Engineer: The target is a bacterial SCP2 domain-containing protein, possibly just one domain of it: MAYTDVKETFEKMPSVFNAEKAQGIDAAVQYFIEGAGGGNWFIELKDGNCRVEEGTHDSPKVTITMNTGIWLALVNQEMSGMQAAMSGKLKAQGDTMLAQKIPLIFPL
The starting binder is a nanobody: QVQLQESGGGLVQAGGSLRLSCAASGNISDFFLMGWYRQAPGKEREFVAAITLDGITDYADSVKGRFTISRDNAKNTVYLQMNSLKPEDTAVYYCASENGKYWGQGTQVTVSS

Modelled complex:
Amino acid sequence: MAYTDVKETFEKMPSVFNAEKAQGIDAAVQYFIEGAGGGNWFIELKDGNCRVEEGTHDSPKVTITMNTGIWLALVNQEMSGMQAAMSGKLKAQGDTMLAQKIPLIFPL
Amino acid sequence: QVQLQESGGGLVQAGGSLRLSCAASGNISDFFLMGWYRQAPGKEREFVAAITLDGITDYADSVKGRFTISRDNAKNTVYLQMNSLKPEDTAVYYCASENGKYWGQGTQVTVSS
């Protein structure tokens, strides 16, 4: 079944967390999901653990911005992150290499 | 001022190969993510392939296994090697940078049966 609720996807992330893929990463990723049903969430990776919370992190290594529809398309595997970035539907500022690892660390 | 220039298009028989090139000029910091789109007559422009500065690639399902994107960062040039070409690959191929910020003029690829 396809995801339809942005908040639900972030709440599920800890349950699919792949600690092996997060090995050696000590950083935070900030998401700004714009539009109806959106919001702000961050992912903090530290010591092989994750913390996913609604809100704004003080010191993210990368900030990722997109609309709710684009986020849902990404998590439902209807579009890749690289395709979204090529068309300007996903904007990443900062450590874009880290941003590319997130789908591997959190395979929703 | 940034310019993208495609080359390498042409007419080829089905099963054949072509290699497209996209030379980028201007501020190199704008070229982290580069890629190719194509537009067939009467259709919307569609994604073909993309490549990051460090060589990570992505492909549309319709070309996966047949097309290979690569780049030479010293020359600011991105390549699309197109093998096992089919008539449905016929399109104008456009080079593009991240965010749709810069586009080339396009190069025609025609695959005859």
């Amino acid at each position: 079944m396809a995801y339809t609720d942005v908040k639900e996807t972030f709440e599920k992330m800890p349950s699919v967390f792949n600690a092996e893929k997060a090995q050696g990463i000590d950083a935070a990723v900030q998401y700004f999901i714009e539009g109806a049903g959106g919001g702000n969430w961050f992912i903090e990776l530290k010591d092989g653990n994750c913390r996913v919370e609604e809100g704004t992190h003080d010191s993210p290594k990368v900030t990722i911005t997109m609309n709710t529809g684009i986020w849902l398309a990404l998590v439902n595997q209807e579009m890749s992150g690289m395709q979204a970035a090529m068309s300007g539907k996903l904007k990443a500022q900062g450590d874009t290499m880290l941003a590319q690892k997130i789908p591997l660390i959190f395979p929703l | 001022q940034v310019q993208l220039q495609e080359s390498g298009g042409g007419l080829v028989q089905a099963g054949g190969s072509l290699r497209l090139s996209c030379a980028a000029s201007g501020n190199i910091s704008d070229f982290f993510l580069m890629g190719w789109y194509r537009q067939a007559p009467g259709k919307e422009r569609e994604f073909v392939a993309a490549i990051t500065l460090d060589g990570i690639t992505d492909y549309a399902d319709s070309v996966k296994g047949r097309f290979t994107i690569s780049r030479d960062n010293a020359k600011n040039t991105v390549y699309l090697q197109m093998n096992s070409l089919k008539p449905e690959d016929t399109a104008v191929y456009y080079c593009a940078s991240e965010n749709g910020k810069y586009w080339g003029q396009g190069t025609q690829v025609t695959v005859s049966s």
Where do they meet?

Analyst: All structures and binding effects here are computed predictions, not measurements. The site is largely helical, and numbering runs sequentially along each chain. Target M82, A85 and M86 form a nonpolar patch, met by binder L33, Y37, A50 and T52. Binder F32, F47 and D54 rest against target T96, Q83 and M97, respectively. Binder D58 hydrogen-bonds to target S80, while N99 and G100 in CDR3 pair with the target's backbone around M86.

Engineer: What happens with F32->Y in CDR1 and T52->S in CDR2?

Analyst: Predicted affinity increases, and this candidate becomes the running best. Tyrosine keeps the contact with target T96 and also reaches Q100, a polar neighbour that may suit its hydroxyl. Serine lacks threonine's methyl and only grazes target M82 and Q100. Either mutation could be responsible.

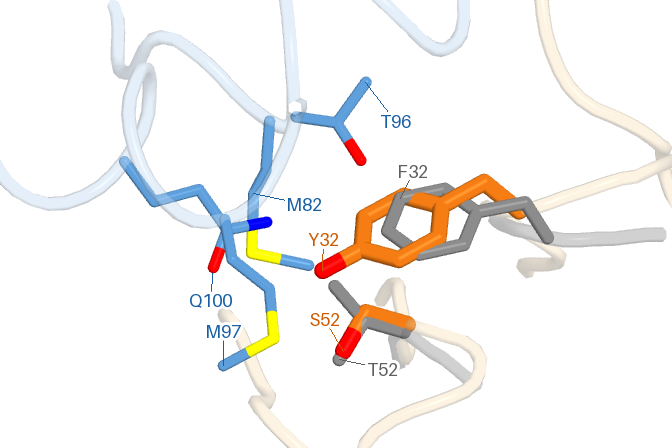
F32->Y and T52->S, with old side chains gray, new ones orange, and target M82, T96, M97 and Q100 blue. Here and below, any dashes link polar atoms that lie close in one sampled model; the discussion ignores those that don't recur across predictions.

Engineer: And adding E98->L and N99->H in CDR3?

Analyst: The modelled interaction gets weaker, so neither is kept. Leucine settles against target A85, which glutamate only brushes. Histidine retains the backbone bonds, adds contact with target A85 and K91, and hydrogen-bonds to the backbone of L90 and A92. These richer contacts don't explain the decline.

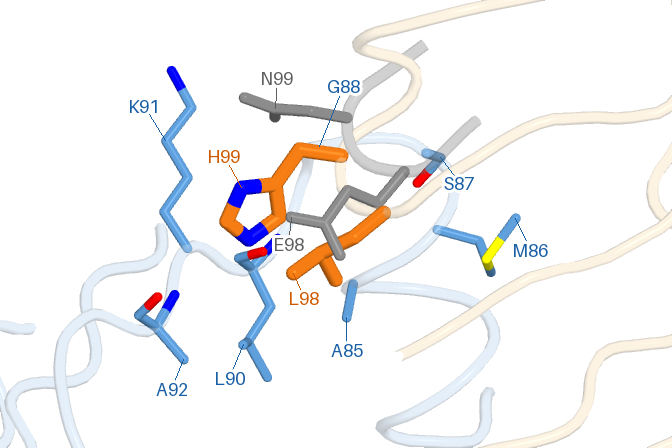
E98->L and N99->H beside target A85, L90, K91 and A92.

Engineer: What about I51->V in CDR2 with E98->V?

Analyst: The modelled interaction gets stronger, and both join the running best. Binder position 51 stays at the fringe of target M82, while V98 now sits against target A85. Replacing a charge with a compact hydrophobic group plausibly suits that alanine, though the mutations' effects can't be separated.

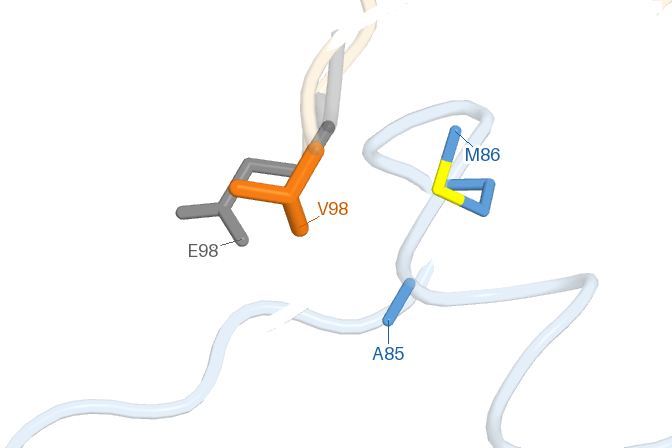
E98->V beside target A85 and M86.

Engineer: How does Y32->F with N99->Q fare?

Analyst: Predicted affinity decreases sharply. Phenylalanine still meets target T96, and glutamine preserves the backbone bonds to target A85 and M86 and the contact with G88. Losing a hydroxyl or lengthening the amide side chain may matter, but the contacts don't show how.

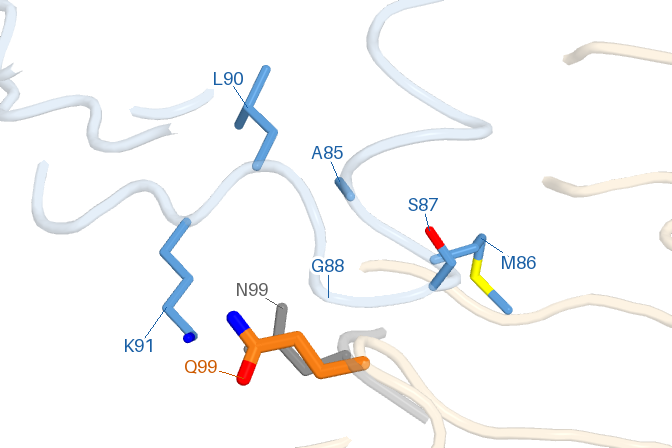
N99->Q near target A85, M86 and G88.

Engineer: Take G35->L in CDR1 and I56->H in CDR2.

Analyst: That pair is predicted to be very harmful. In the running best, G35 lightly touches target M86, and I56 skims target M82 and Q100. The candidate has no reliable placement, so crowding by leucine where glycine leaves room is only a possibility.

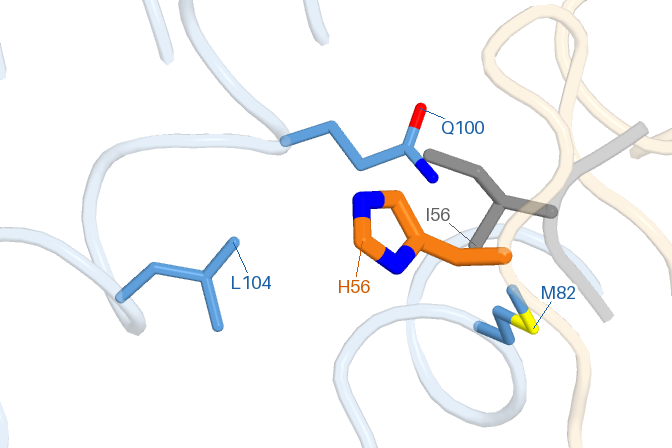
I56->H near target M82, Q100 and L104.

Engineer: What do S52->T and D58->G do in CDR2?

Analyst: They make the modelled interaction much weaker. Threonine leans on target Q100, but glycine gives up aspartate's hydrogen bond to target S80 and most of its contact with M82. That loss is a likely cause, although it isn't isolated.

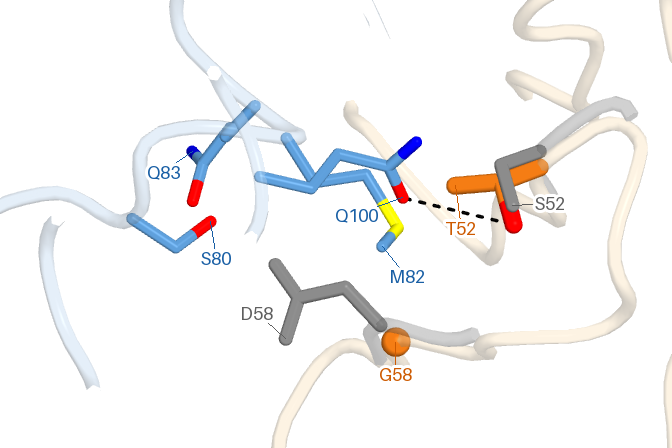
S52->T and D58->G with target S80, M82 and Q100.

Engineer: Suppose the mutations are V51->A and V98->G.

Analyst: There is a large decrease in predicted affinity. Position 51 remains marginal, but G98 loses target A85, and neighbouring binder N99 loses its backbone bonds and its contact with target G88. A new hydrogen bond from binder Y32 to target Q100 doesn't compensate. Glycine's flexibility may unsettle CDR3.

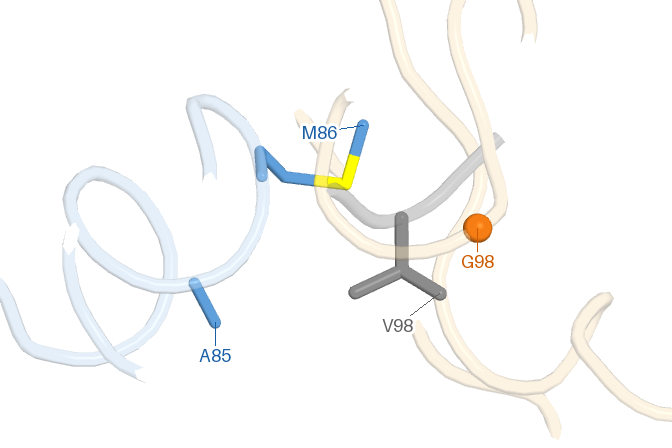
V98->G beside target A85 and M86.

Engineer: And I56->V with V98->R?

Analyst: The modelled interaction gets far weaker, with no trustworthy arrangement of the complex. The first mutation trims a side chain near target M82; the second puts a long, charged group where valine meets target A85. That charge may suit the patch poorly.

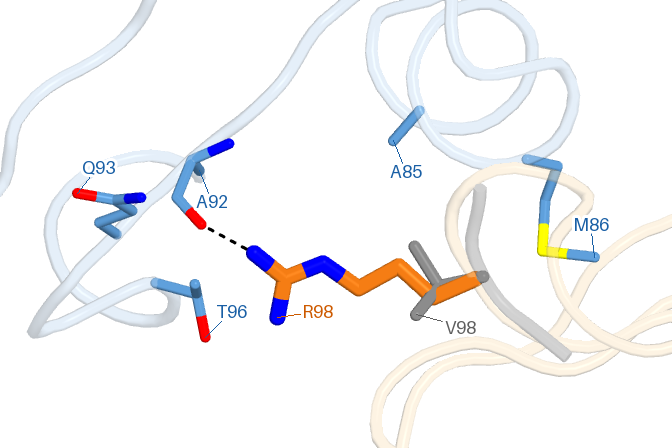
V98->R near target A85, M86, A92 and T96.

Engineer: What about I56->S and V98->F at those same positions?

Analyst: Predicted affinity again drops steeply, and the new contacts are too uncertain to read. Phenylalanine is nonpolar like valine but may fit badly beside target A85, while serine removes hydrophobic bulk near target M82.

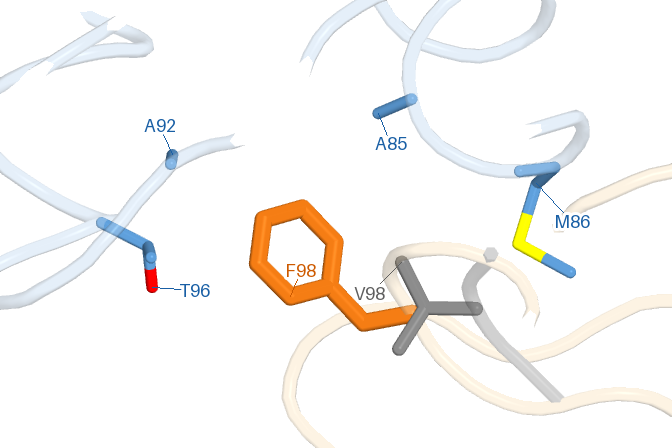
V98->F near target A85, M86, A92 and T96.

Engineer: How does V51->S do with G100->A in CDR3?

Analyst: The combination is predicted to be harmful. S51 grazes target M82 just as valine does. Binder A100 keeps the backbone bond to target M86 and adds contact with S87, so no lost contact explains it. Perhaps the loop needs glycine's freedom, or position 51 needs a nonpolar group to support the fold.

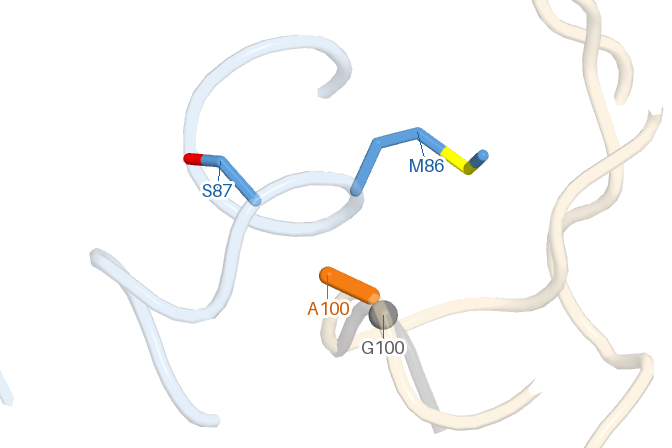
G100->A beside target M86 and S87.

Engineer: Consider A50->S in CDR2 with N99->T.

Analyst: A much weaker modelled interaction results, and the binder can't be placed with confidence. A50 ordinarily lies against target M86, where a hydroxyl may be unwelcome. Threonine branches near the backbone and could disturb N99's pairing with target A85 and M86.

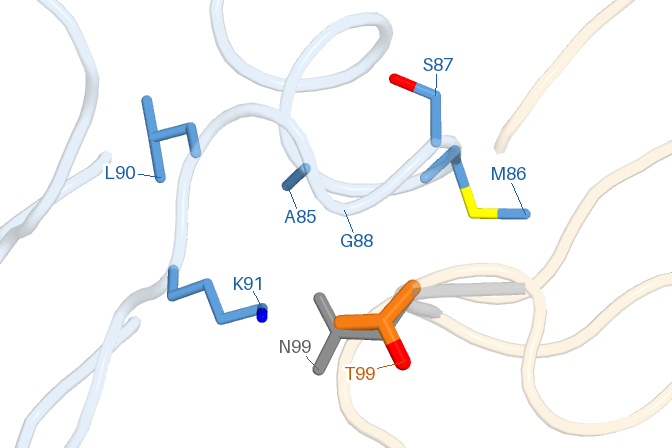
N99->T laid onto the earlier design's pose, near target A85, M86 and G88.

Engineer: What follows from Y32->N and V51->I?

Analyst: Predicted affinity decreases greatly. Asparagine doesn't hold the ring's contact with target T96, and isoleucine still only skims target M82. Binder L33 gains contact with target A85, but that apparently can't offset the change, whose likeliest cost is the missing ring.

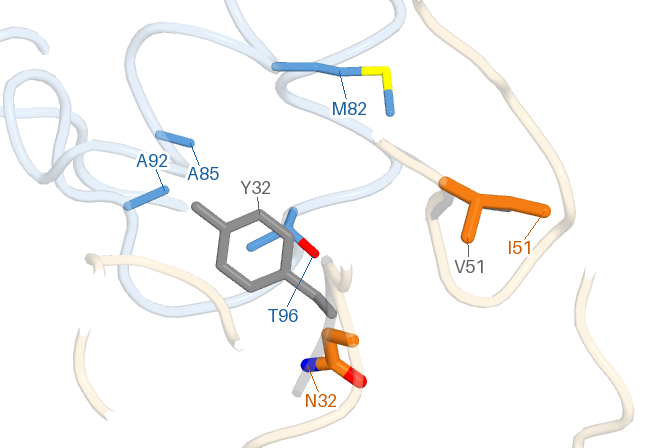
Y32->N and V51->I with target M82, A85 and T96.

Engineer: And L33->N with G35->N, both in CDR1?

Analyst: Together they are predicted to be severely harmful, leaving no dependable binding geometry. L33 normally covers target M82 and M86, with G35 close to the latter. Polar amides would probably shed water there without finding good hydrogen-bond partners among the methionines.

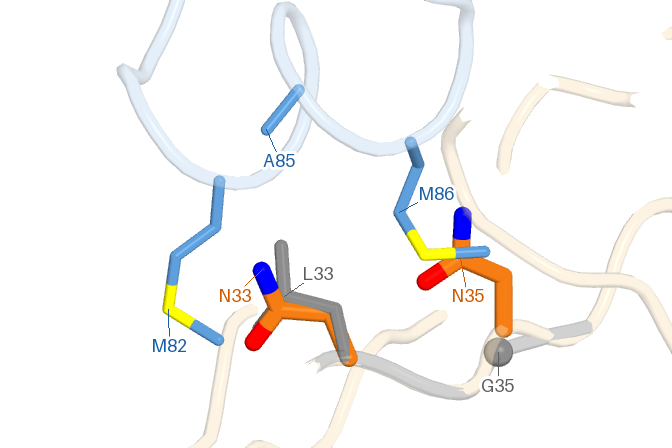
L33->N and G35->N laid onto the earlier design's pose, with target M82, A85 and M86.

Engineer: How about S52->P and D54->N in CDR2?

Analyst: The modelled interaction weakens substantially. Proline sits more firmly on target M82 than serine does, and asparagine keeps target M97. Binder L33 and A50 even gain contact with target A85 and M82, respectively. The contacts offer no explanation; proline's rigidity or the lost charge might.

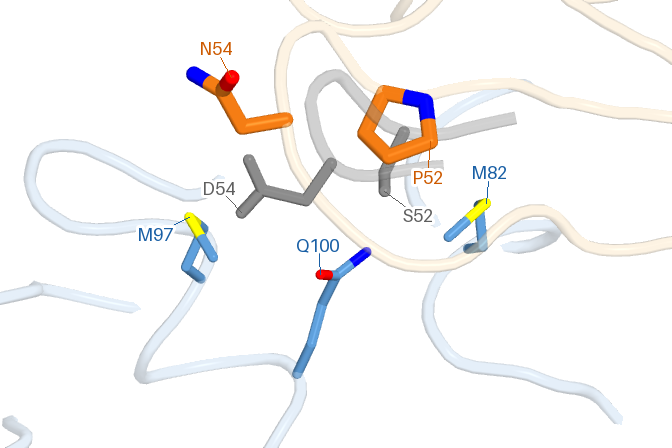
S52->P and D54->N near target M82, M97 and Q100.

Engineer: What is the effect of Y32->D with V98->Y?

Analyst: It lowers predicted affinity by a wide margin. Y98 keeps target A85 and adds a hydrogen bond to the backbone of target A92, but D32 scarcely reaches target T96. Losing the ring at 32 may outweigh that bond, or the bulk at 98 may carry its own cost.

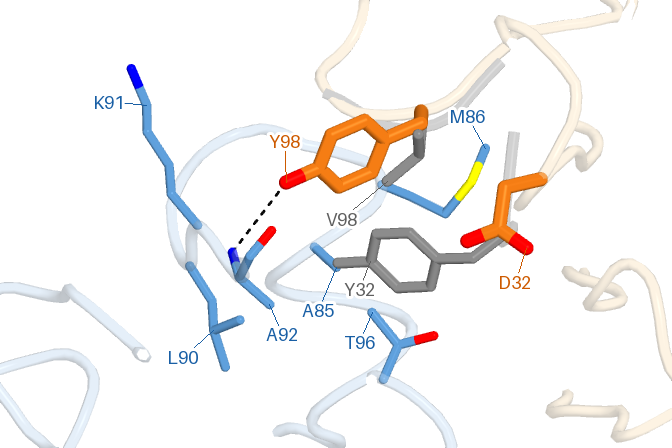
Y32->D and V98->Y with target A85, A92 and T96.

Engineer: And L33->K with S52->Y?

Analyst: This candidate's modelled interaction is far weaker, and its position on the target is unresolved. Lysine brings a charge to where leucine meets target M82 and M86, which is probably costly. Tyrosine may also overfill serine's space near target M82 and Q100.

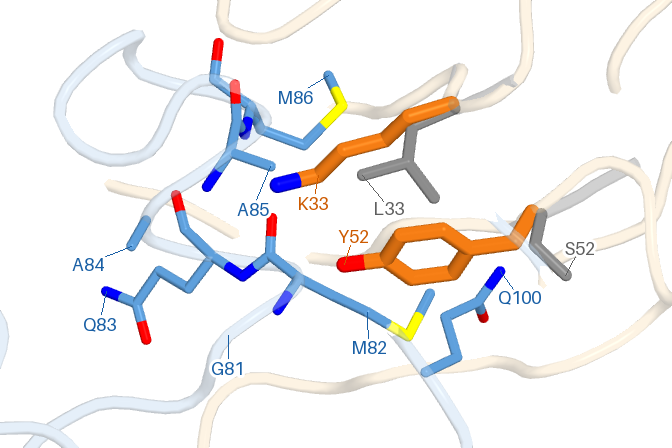
L33->K and S52->Y laid onto the earlier design's pose, near target M82, M86 and Q100.

Engineer: What do S52->K and I56->F give?

Analyst: They give a steep fall in predicted affinity. Light touches become closer packing, with lysine against target M82 and Q100 and phenylalanine against M82. That alone doesn't account for the result, though holding a charge beside methionine could be unfavourable.

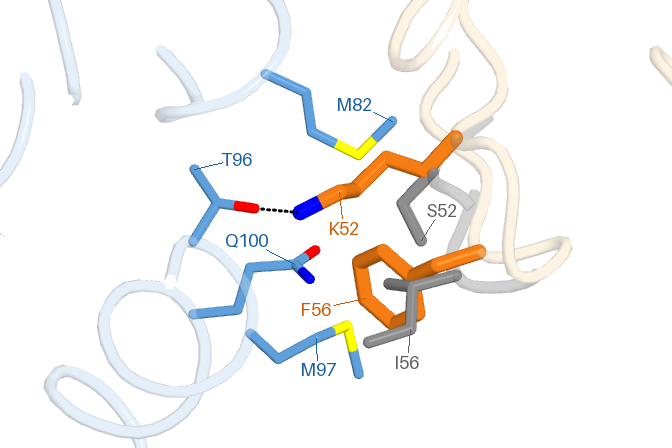
S52->K and I56->F near target M82 and Q100.

Engineer: How do Y32->T and L33->M compare with the running best?

Analyst: They are predicted to be strongly harmful. Methionine keeps target M82 and M86 and adds A85, and binder I56 closes on target M82. Threonine, however, loses target T96. That fits the other candidates lacking a ring at 32, although each carries a second mutation.

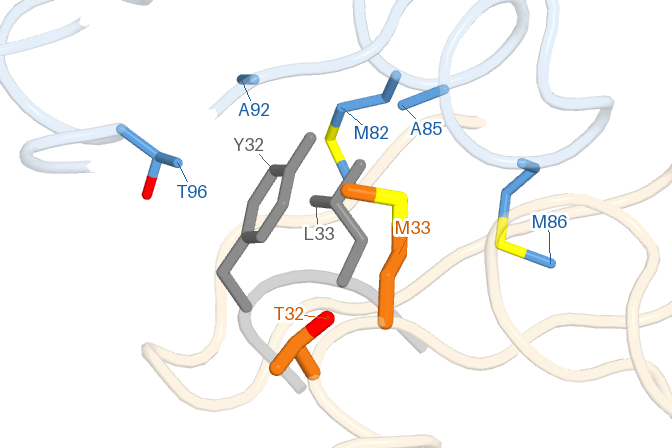
Y32->T and L33->M with target M82, A85, M86 and T96.

Engineer: Which design comes out best overall?

Analyst: The one carrying F32->Y, I51->V, T52->S and E98->V. Its modelled interaction is much stronger than the starting design's, with moderate confidence in the interface. Its sequence is: QVQLQESGGGLVQAGGSLRLSCAASGNISDFYLMGWYRQAPGKEREFVAAVSLDGITDYADSVKGRFTISRDNAKNTVYLQMNSLKPEDTAVYYCASVNGKYWGQGTQVTVSS

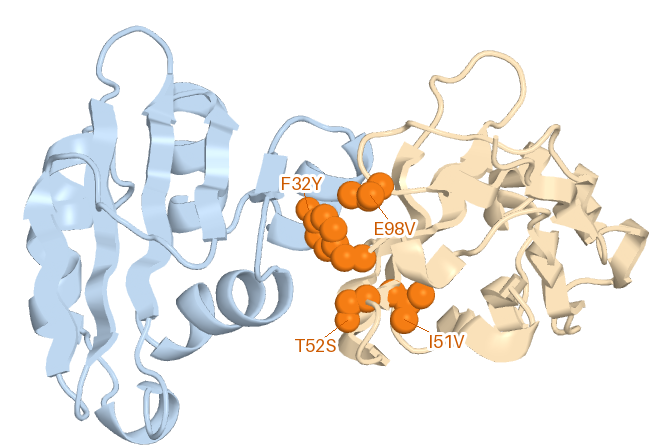
The whole final complex, with the target pale blue, the binder pale orange, and side chains that differ from the start as orange spheres.

Engineer: So what does this target want from a binder?

Analyst: The predictions favor nonpolar cover for target M82, A85 and M86, supplied by binder L33, Y37, A50 and a compact V98. Around that, they favor an aromatic ring at binder 32 against target T96, preferably tyrosine, and D58 bonding to target S80. N99 and G100 supply the backbone pairing, while F47 and D54 meet target Q83 and M97. The favored binder also keeps small residues at 35 and 52 and aliphatic ones at 51 and 56.

They argue against polar or charged groups at binder 33, bulk at 35 or 52, and glycine at 58 or 98. Large residues at 98 also fare poorly in the models. Because the mutations come in pairs, each preference is an inference, and extra contacts alone are no assurance of higher predicted affinity.